User: The target is a macro domain-containing protein.

Target sequence: MMKHQLGRFTIELAKGDITGLRVDAIVNAANTQLILGSGVAGAIRQRGGPSIQMECNKLAPINTGEAVITGGGSLLASFVLHAVGPIYHQYEPHKAEELLEDAVLNSLNFIRLNELKSIALPAISAGVYGFPAKKCAEIMMSACFKYIEKYSDPDSDTPVKIILCLYDQNMYDIFQKAFEWEIEKRK

Starting nanobody, numbered sequentially along the chain: DVQLVESGGGLVQPGGSLRLSCAASGDTFGINLMGWYRQAPGKQRELVATIVGEDSTSYADSVKGRFTISRDNAKNTVYLQMNSLRPEDTAVYYCNAAKGGVQYRGDQYWGQGTLVTVSS

In silico complex, binder last:
């Protein structure tokens, strides 16, 4: 299991179905209309039940790069953070990277806004949205490290776990390499 | 912009009850997370309870079983029912609301606060 700790924060990798995790919040790879379609969003709809979509309907639309919170319905997670990553080829590469970073940071902001003790994120935009998997991992891992470095205040005491939950071994290996690089850069 | 106005604070004996209200007005579209914080003299502000949507609630350990947060979306109002009050619950209670998104990252909205004093 790949882990890194800075102050009260722990970043770790997991493999599996994000909707099966017992965490305070899971991140949905959302669209701007907050329609729970397929992939992670479909699993959330199926396991969480209809209340999540009903809340989303009151919040939609949101912009690419933004995130909003709903309850978790019947999920083990108490909340869902609906984060909209870019459809990669709709943007210049650097803009797509910026929007992906925004989606991650706006999701992580709910740690402070709702005092979350754990959050799990999937690979945002890497499926049908076409974000190259290696760049997706690099941007997402960098954003997680930026977040914990900004907010690793010694006065805040409650442990917080940030989990990157990857569906399959291939994506896990790609994220592991990006994770190792972030650690190496900091020695 | 969003305005939050608290009411319902006051002086109450230990073991008593109070119900706080927080009415939200203004540009309330996109607000789904609301909550109550409190600050006792000389202490840091602490979270008491949150509500997301209609019924997804969370409570600080110190108030579990005694306090209940609820909301009436038709009135844009959030409530905190406080039962079995103790002297250590004495504080100014603040209503809070938050929006998501990058441009709203620092956009928490706070009420002016309402004082709750629990003493004999």
């Amino acid at each position: 299991m790949m882990k890194h700790q800075l102050g009260r924060f722990t970043i770790e990798l997991a493999k599996g179905d994000i909707t099966g995790l017992r965490v305070d919040a899971i991140v949905n790879a959302a669209n701007t209309q907050l329609i729970l379609g397929s992939g992670v969003a479909g699993a959330i709809r199926q396991r969480g039940g209809p209340s999540i979509q009903m809340e989303c309907n009151k919040l939609a639309p949101i912009n690419t790069g933004e995130a909003v919170i709903t309850g978790g319905g019947s999920l083990l997670a108490s909340f869902v953070l609906h984060a909209v990553g870019p459809i990669y080829h709709q943007y210049e590469p650097h803009k797509a990277e910026e929007l992906l970073e925004d989606a991650v940071l706006n999701s992580l902001n709910f740690i402070r806004l709702n005092e979350l003790k754990s959050i799990a994120l999937p690979a945002i935009s890497a499926g049908v949205y076409g974000f190259p998997a290696k760049k997706c991992a690099e941007i997402m891992m960098s954003a997680c490290f930026k977040y914990i470095e900004k907010y690793s205040d010694p006065d805040s005491d409650t442990p917080v776990k940030i989990i990157l939950c990857l569906y399959d071994q291939n994506m896990y290996d790609i994220f592991q390499k990006a994770f190792e690089w972030e650690i190496e850069k900091r020695k | 912009d969003v305005q939050l106005v608290e009411s319902g604070g006051g002086l109450v004996q230990p073991g008593g009850s109070l119900r706080l209200s927080c009415a939200a007005s203004g540009d309330t579209f996109g607000i789904n997370l609301m909550g109550w914080y409190r600050q006792a003299p000389g202490k840091q502000r602490e979270l008491v309870a949150t509500i997301v949507g209609e019924d997804s609630t969370s409570y600080a350990d110190s108030v579990k079983g005694r306090f209940t947060i609820s909301r009436d979306n038709a009135k844009n109002t959030v409530y905190l029912q406080m039962n079995s009050l103790r002297p250590e619950d004495t504080a100014v209670y603040y209503c809070n609301a938050a929006k998501g998104g990058v441009q709203y990252r620092g956009d928490q909205y706070w009420g002016q606060g309402t004082l709750v004093t629990v003493s004999s």

All structures and effects described here come from a structure prediction model, not from measurement, and real binding may differ.

What does Glu54→Tyr do in the binder's CDR2?

Reply: Predicted binding is essentially unchanged. Glu54 forms a salt bridge with the target's Lys58, whereas the uncharged tyrosine finds no lasting contact. Giving up that charge pair costs little, which suggests it is peripheral. The starting design remains the parent sequence.

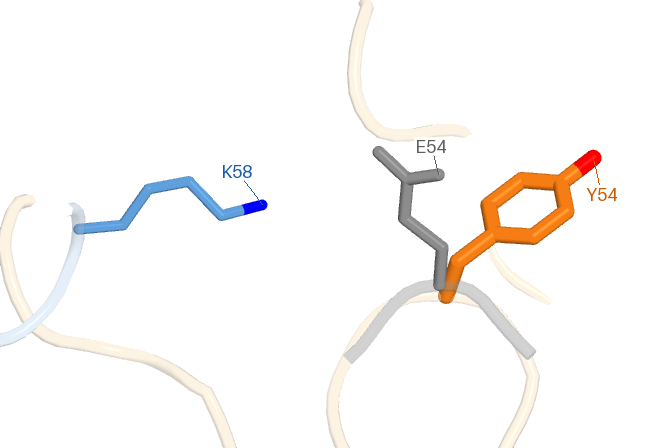
Glu54→Tyr near the target's Lys58, with the old side chain in gray, the new one in orange and target residues in blue. Only one of the repeated predictions is pictured each time, with dashes for its possible hydrogen bonds; some don't hold up in repeat predictions, and the text doesn't count them.

User: What about Ser58→His, also in CDR2?

Reply: Computed binding goes up. The binder's Ser58 has no consistent contact with the target, but histidine rests against Glu115, in a target loop, and hydrogen-bonds to it. The longer polar side chain probably bridges a gap that serine cannot. This mutant becomes the parent sequence.

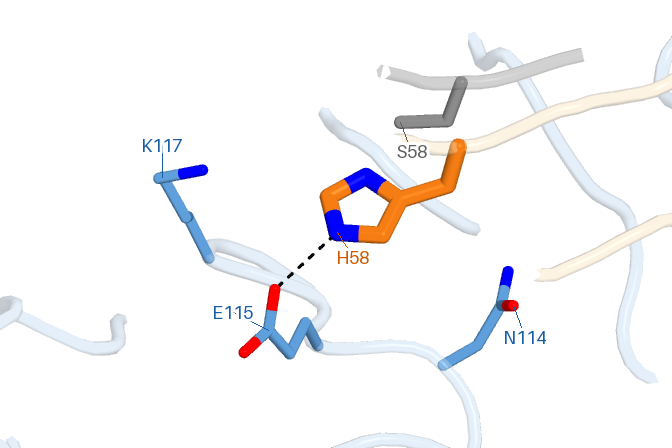
Ser58→His with the target's Asn114, Glu115 and Lys117.

User: How does Ser56→Phe in the same loop compare?

Reply: It brings a large predicted loss. Ser56 lies against Phe79 on a target strand, and with phenylalanine in its place the model cannot settle on a reliable complex. Two aromatic rings can stack well, but there may be no room for another here. The parent sequence keeps serine.

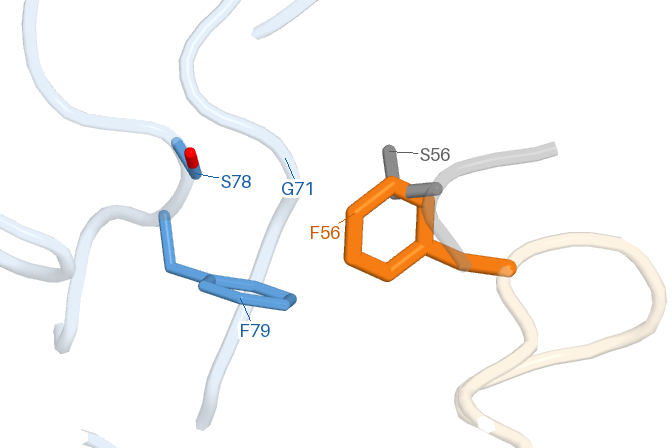
Ser56→Phe with the target's Gly71, Ser78 and Phe79.

User: And Val102→Tyr in CDR3?

Reply: Predicted binding stays about level. The backbone of Val102 hydrogen-bonds to the target's Asn106, while tyrosine loses that bond and leans on the target's Glu66. One contact may simply offset the other, and the mutation is not kept.

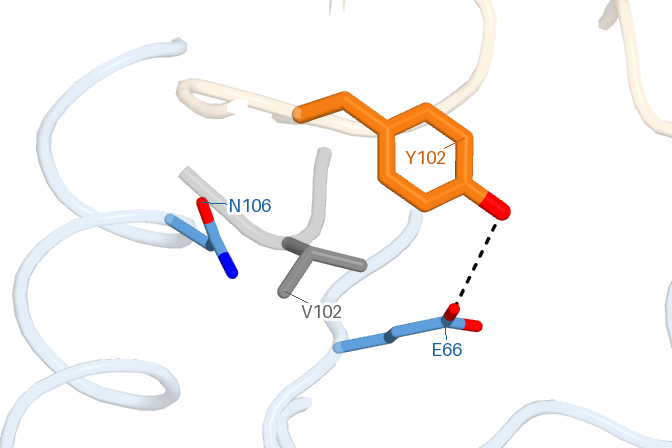
Val102→Tyr with the target's Glu66 and Asn106, the old binder laid onto the new pose.

User: What if Thr50→Ser in CDR2 is combined with Val102→Ile?

Reply: The pair leaves computed binding much as it is. Serine retains the hydroxyl of the binder's Thr50 and its hydrogen bond to the target's Asn114. Ile102, like tyrosine, trades the backbone bond to Asn106 for contact with the target's Glu66. Both conservative changes seem tolerated, at least together, but neither is carried forward.

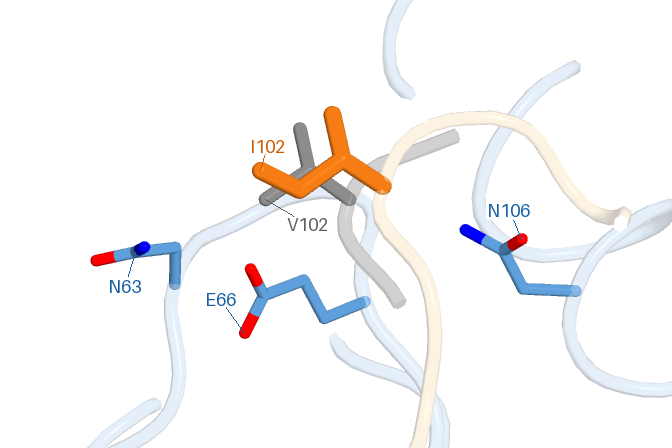
Val102→Ile with the target's Asn63, Glu66 and Asn106.

User: What happens with Thr57→Asp in CDR2?

Reply: Predicted binding is much weaker. Threonine and aspartate both only graze the target's Phe79, so the contacts do not explain the drop. The new charge or the loss of threonine's branched shape might disturb CDR2, but that is conjecture. Thr57 stays.

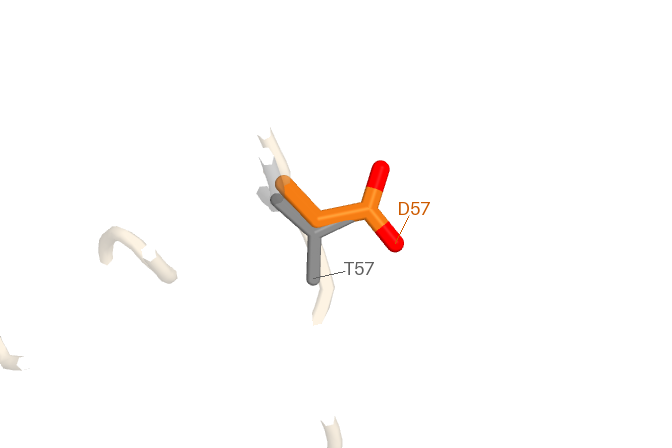
Thr57→Asp, with no target residue close enough to be drawn.

User: How does Val102→Pro fare?

Reply: It underperforms the parent sequence in silico. Valine's backbone hydrogen bond to the target's Asn106 disappears, and proline only brushes Glu66 and Asn106. Tyrosine and isoleucine also give up that bond without an evident penalty, but they make firmer contact with Glu66. Proline offers little in exchange, and its ring may constrain CDR3 awkwardly. Valine is retained.

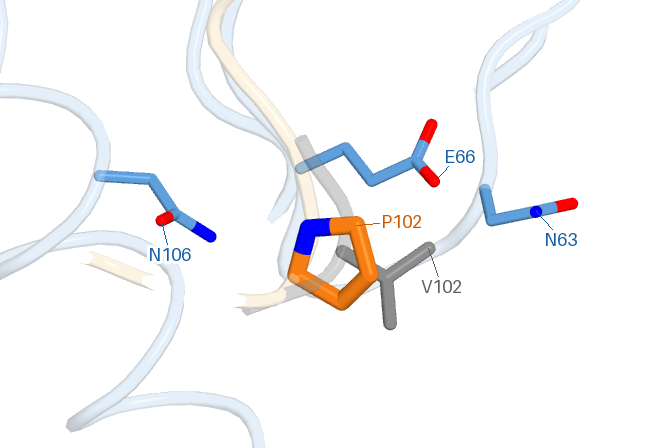
Val102→Pro with the target's Asn63, Glu66 and Asn106.

User: What does Leu33→Phe do in CDR1?

Reply: Computed binding falls sharply. Leu33 nestles against Phe110 and Leu113, a hydrophobic patch on a target helix, and the mutant has no dependable binding geometry. Phenylalanine is also hydrophobic, so the likely problem is its larger, flatter shape. The parent sequence keeps leucine.

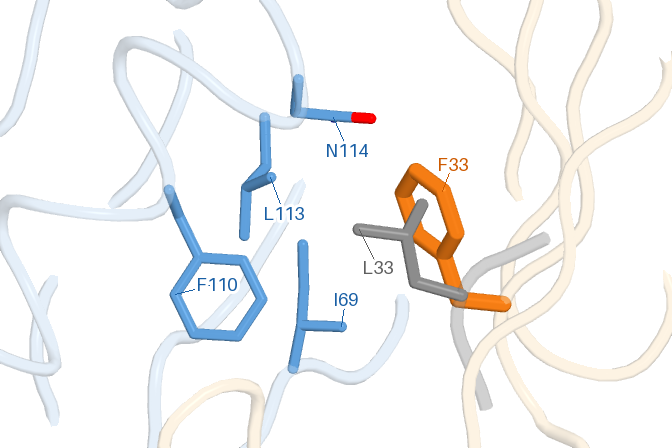
Leu33→Phe with the target's Ile69, Phe110, Leu113 and Asn114.

User: What about Phe29→Ala in CDR1 together with Tyr104→Trp in CDR3?

Reply: There is no clear predicted gain or loss. Phe29 only skims the target's Lys58, Leu59 and Ala60, and alanine makes no regular contact. Trp104 preserves tyrosine's packing against the target's Leu105 and Lys150, and its backbone hydrogen bonds to Asn106 and Asn109. It loses a hydrogen bond to Lys150 but reaches Tyr147. Both mutations may be neutral, or they may cancel, and neither is adopted.

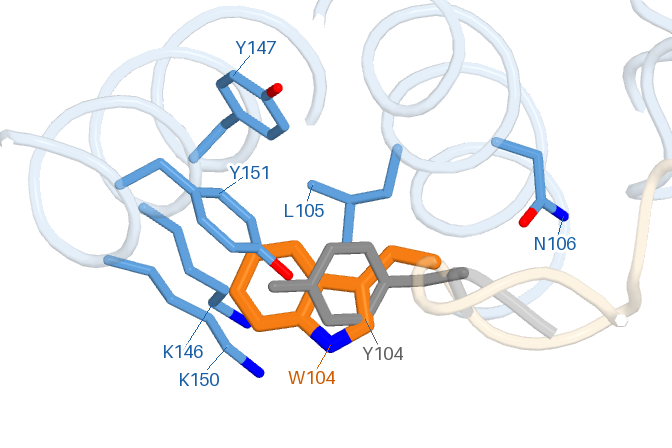
Tyr104→Trp with the target's Leu105, Asn106, Tyr147 and Lys150.

User: And Gly100→Ala in CDR3?

Reply: Predicted binding is much stronger. Gly100 makes only glancing contact with the target's Ala67 and Val68, while alanine sits against Glu66 on the same strand. The binder's Asn32 also gains packing against the target's Val68 and Ile69. Alanine adds a methyl group and restricts the backbone more than glycine does, so it may steady CDR3 and help neighboring CDR1 seat more closely. This mutant is the new parent sequence.

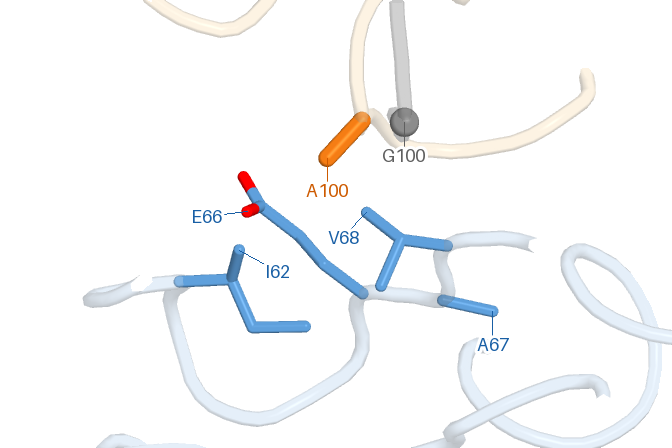
Gly100→Ala with the target's Ile62, Glu66, Ala67 and Val68.

User: What comes of Ala98→Val with Gly106→Asp, both in CDR3?

Reply: Together they give a predicted gain. Ala98 hardly reaches the target's Leu113, whereas the bulkier valine fits against it. The binder's Gly106 has no stable contact, but aspartate forms a salt bridge with the target's Arg112. Both suit this helix, which presents a positive charge beside a hydrophobic side chain, although their separate contributions are unknown. Both join the parent sequence.

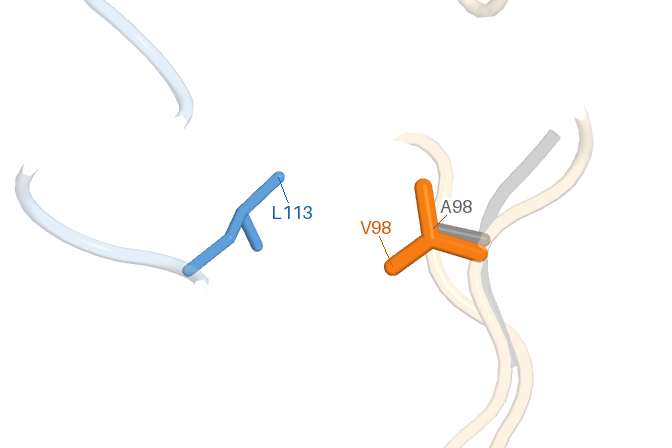
Ala98→Val with the target's Leu113.

User: How does Leu33→Ser compare?

Reply: Predicted binding is greatly reduced. Leucine covers the target's Phe110 and Leu113, and with serine the model finds no trustworthy placement for the binder. A small polar side chain would leave that greasy patch poorly covered. Taken with the phenylalanine mutant, this suggests the site needs both hydrophobicity and a particular shape, so Leu33 remains.

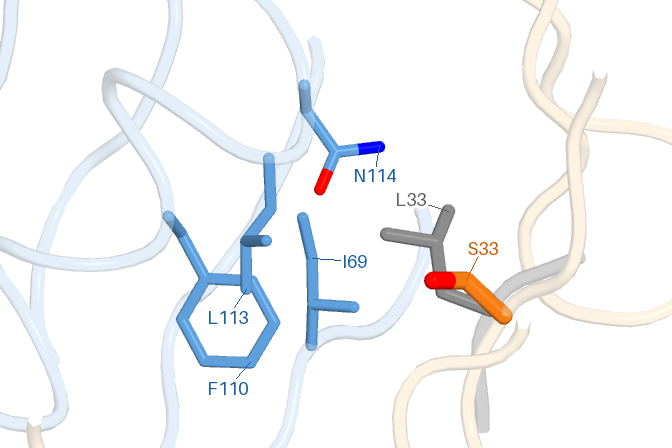
Leu33→Ser with the target's Ile69, Phe110, Leu113 and Asn114.

User: What is the effect of Thr50→Gln?

Reply: Computed binding goes down steeply. Glutamine keeps threonine's hydrogen bond to the target's Asn114 and adds one to the backbone of Leu113, while the binder's Glu54 gains a salt bridge with the target's Lys58. However, the binder's Leu33 loses contact with the target's Phe110. Since the short serine appears tolerated, the longer glutamine may push the binder off its hydrophobic seat, a cost the extra polar contacts do not repay. Thr50 is kept.

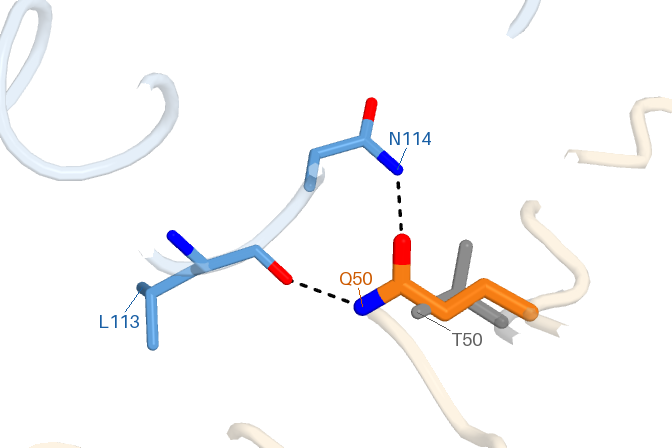
Thr50→Gln with the target's Leu113 and Asn114.

User: And Tyr104→Phe?

Reply: This mutant performs about like the parent sequence in silico. Phenylalanine maintains tyrosine's contact with the target's Leu105 and its backbone hydrogen bond to Asn106, and also meets Tyr151. The hydroxyl therefore looks dispensable, with the ring and backbone probably doing the work. The parent sequence stays as it is.

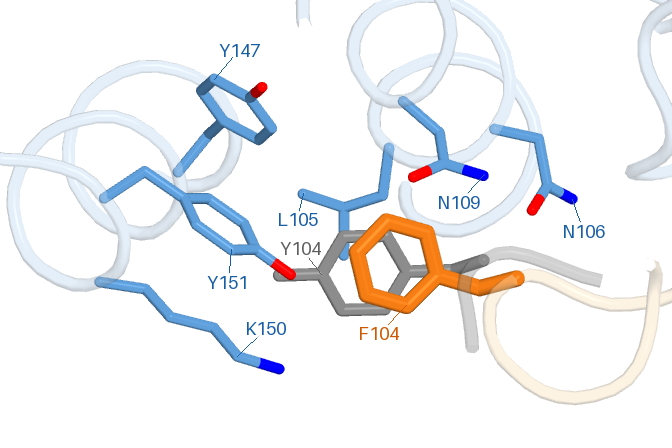
Tyr104→Phe with the target's Leu105, Asn106, Lys150 and Tyr151.

User: What does Ala100→Asp do?

Reply: The result is a large predicted loss. In the current parent sequence, Ala100 lightly contacts the target's Leu59 and Val68, whereas aspartate brings a negative charge close to the target's Glu66. The binder's Asn32 loses its packing against Val68, although Leu33 gains contact with the target's Ile69. Repulsion between the two acids plausibly shifts the loops, and alanine is retained.

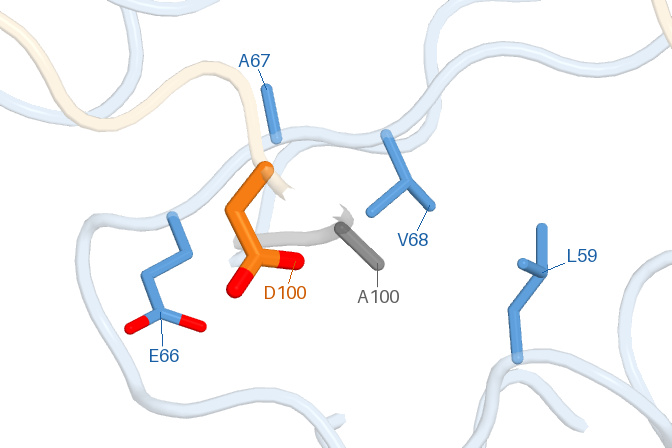
Ala100→Asp with the target's Leu59, Glu66, Ala67 and Val68.

User: Which design is best overall?

Reply: It is the one carrying Ser58→His, Ala98→Val, Gly100→Ala and Gly106→Asp. Its predicted binding is much stronger than the starting nanobody's, and the model is confident in its interface.

Its sequence is: DVQLVESGGGLVQPGGSLRLSCAASGDTFGINLMGWYRQAPGKQRELVATIVGEDSTHYADSVKGRFTISRDNAKNTVYLQMNSLRPEDTAVYYCNAVKAGVQYRDDQYWGQGTLVTVSS

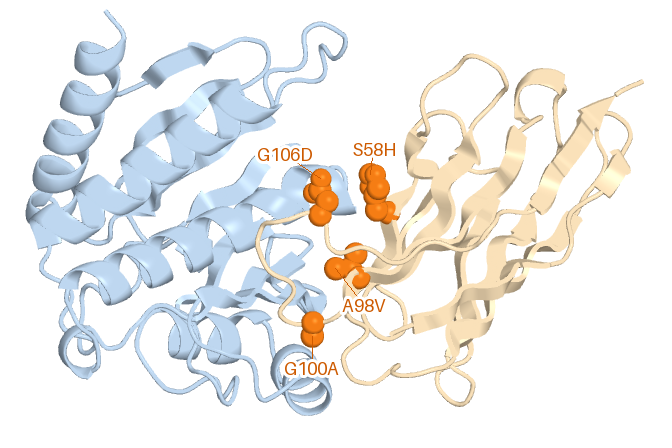
The whole final complex, with the target in pale blue, the binder in pale orange and side chains that differ from the start as orange spheres.

User: What does this target want from a binder?

Reply: The predictions favor close-fitting cover of the target's Phe110 and Leu113. The binder's Leu33 contacts both, and Val98 and Gln108 also meet Leu113. On the neighboring target strands, the binder's Asn32 lies against Val68 and Ile69 and hydrogen-bonds to the Ile69 backbone, while Val52 covers Ile69, Thr70 and Phe79. Alanine at binder position 100 seems to support this fit.

Around that center, they favor a short hydroxyl side chain at binder position 50 for the target's Asn114, histidine at 58 for Glu115, and an aromatic ring at 104 against Leu105. Aspartate at 106 complements the target's Arg112, though its predicted benefit appears only in combination with Val98. Binder positions 54 and 102 look more permissive.

The changes to avoid, by these predictions, are phenylalanine or serine at binder position 33, glutamine at 50, phenylalanine at 56, aspartate at 57 or 100, and proline at 102. Added polar contacts appear worthwhile only when the hydrophobic center stays in place.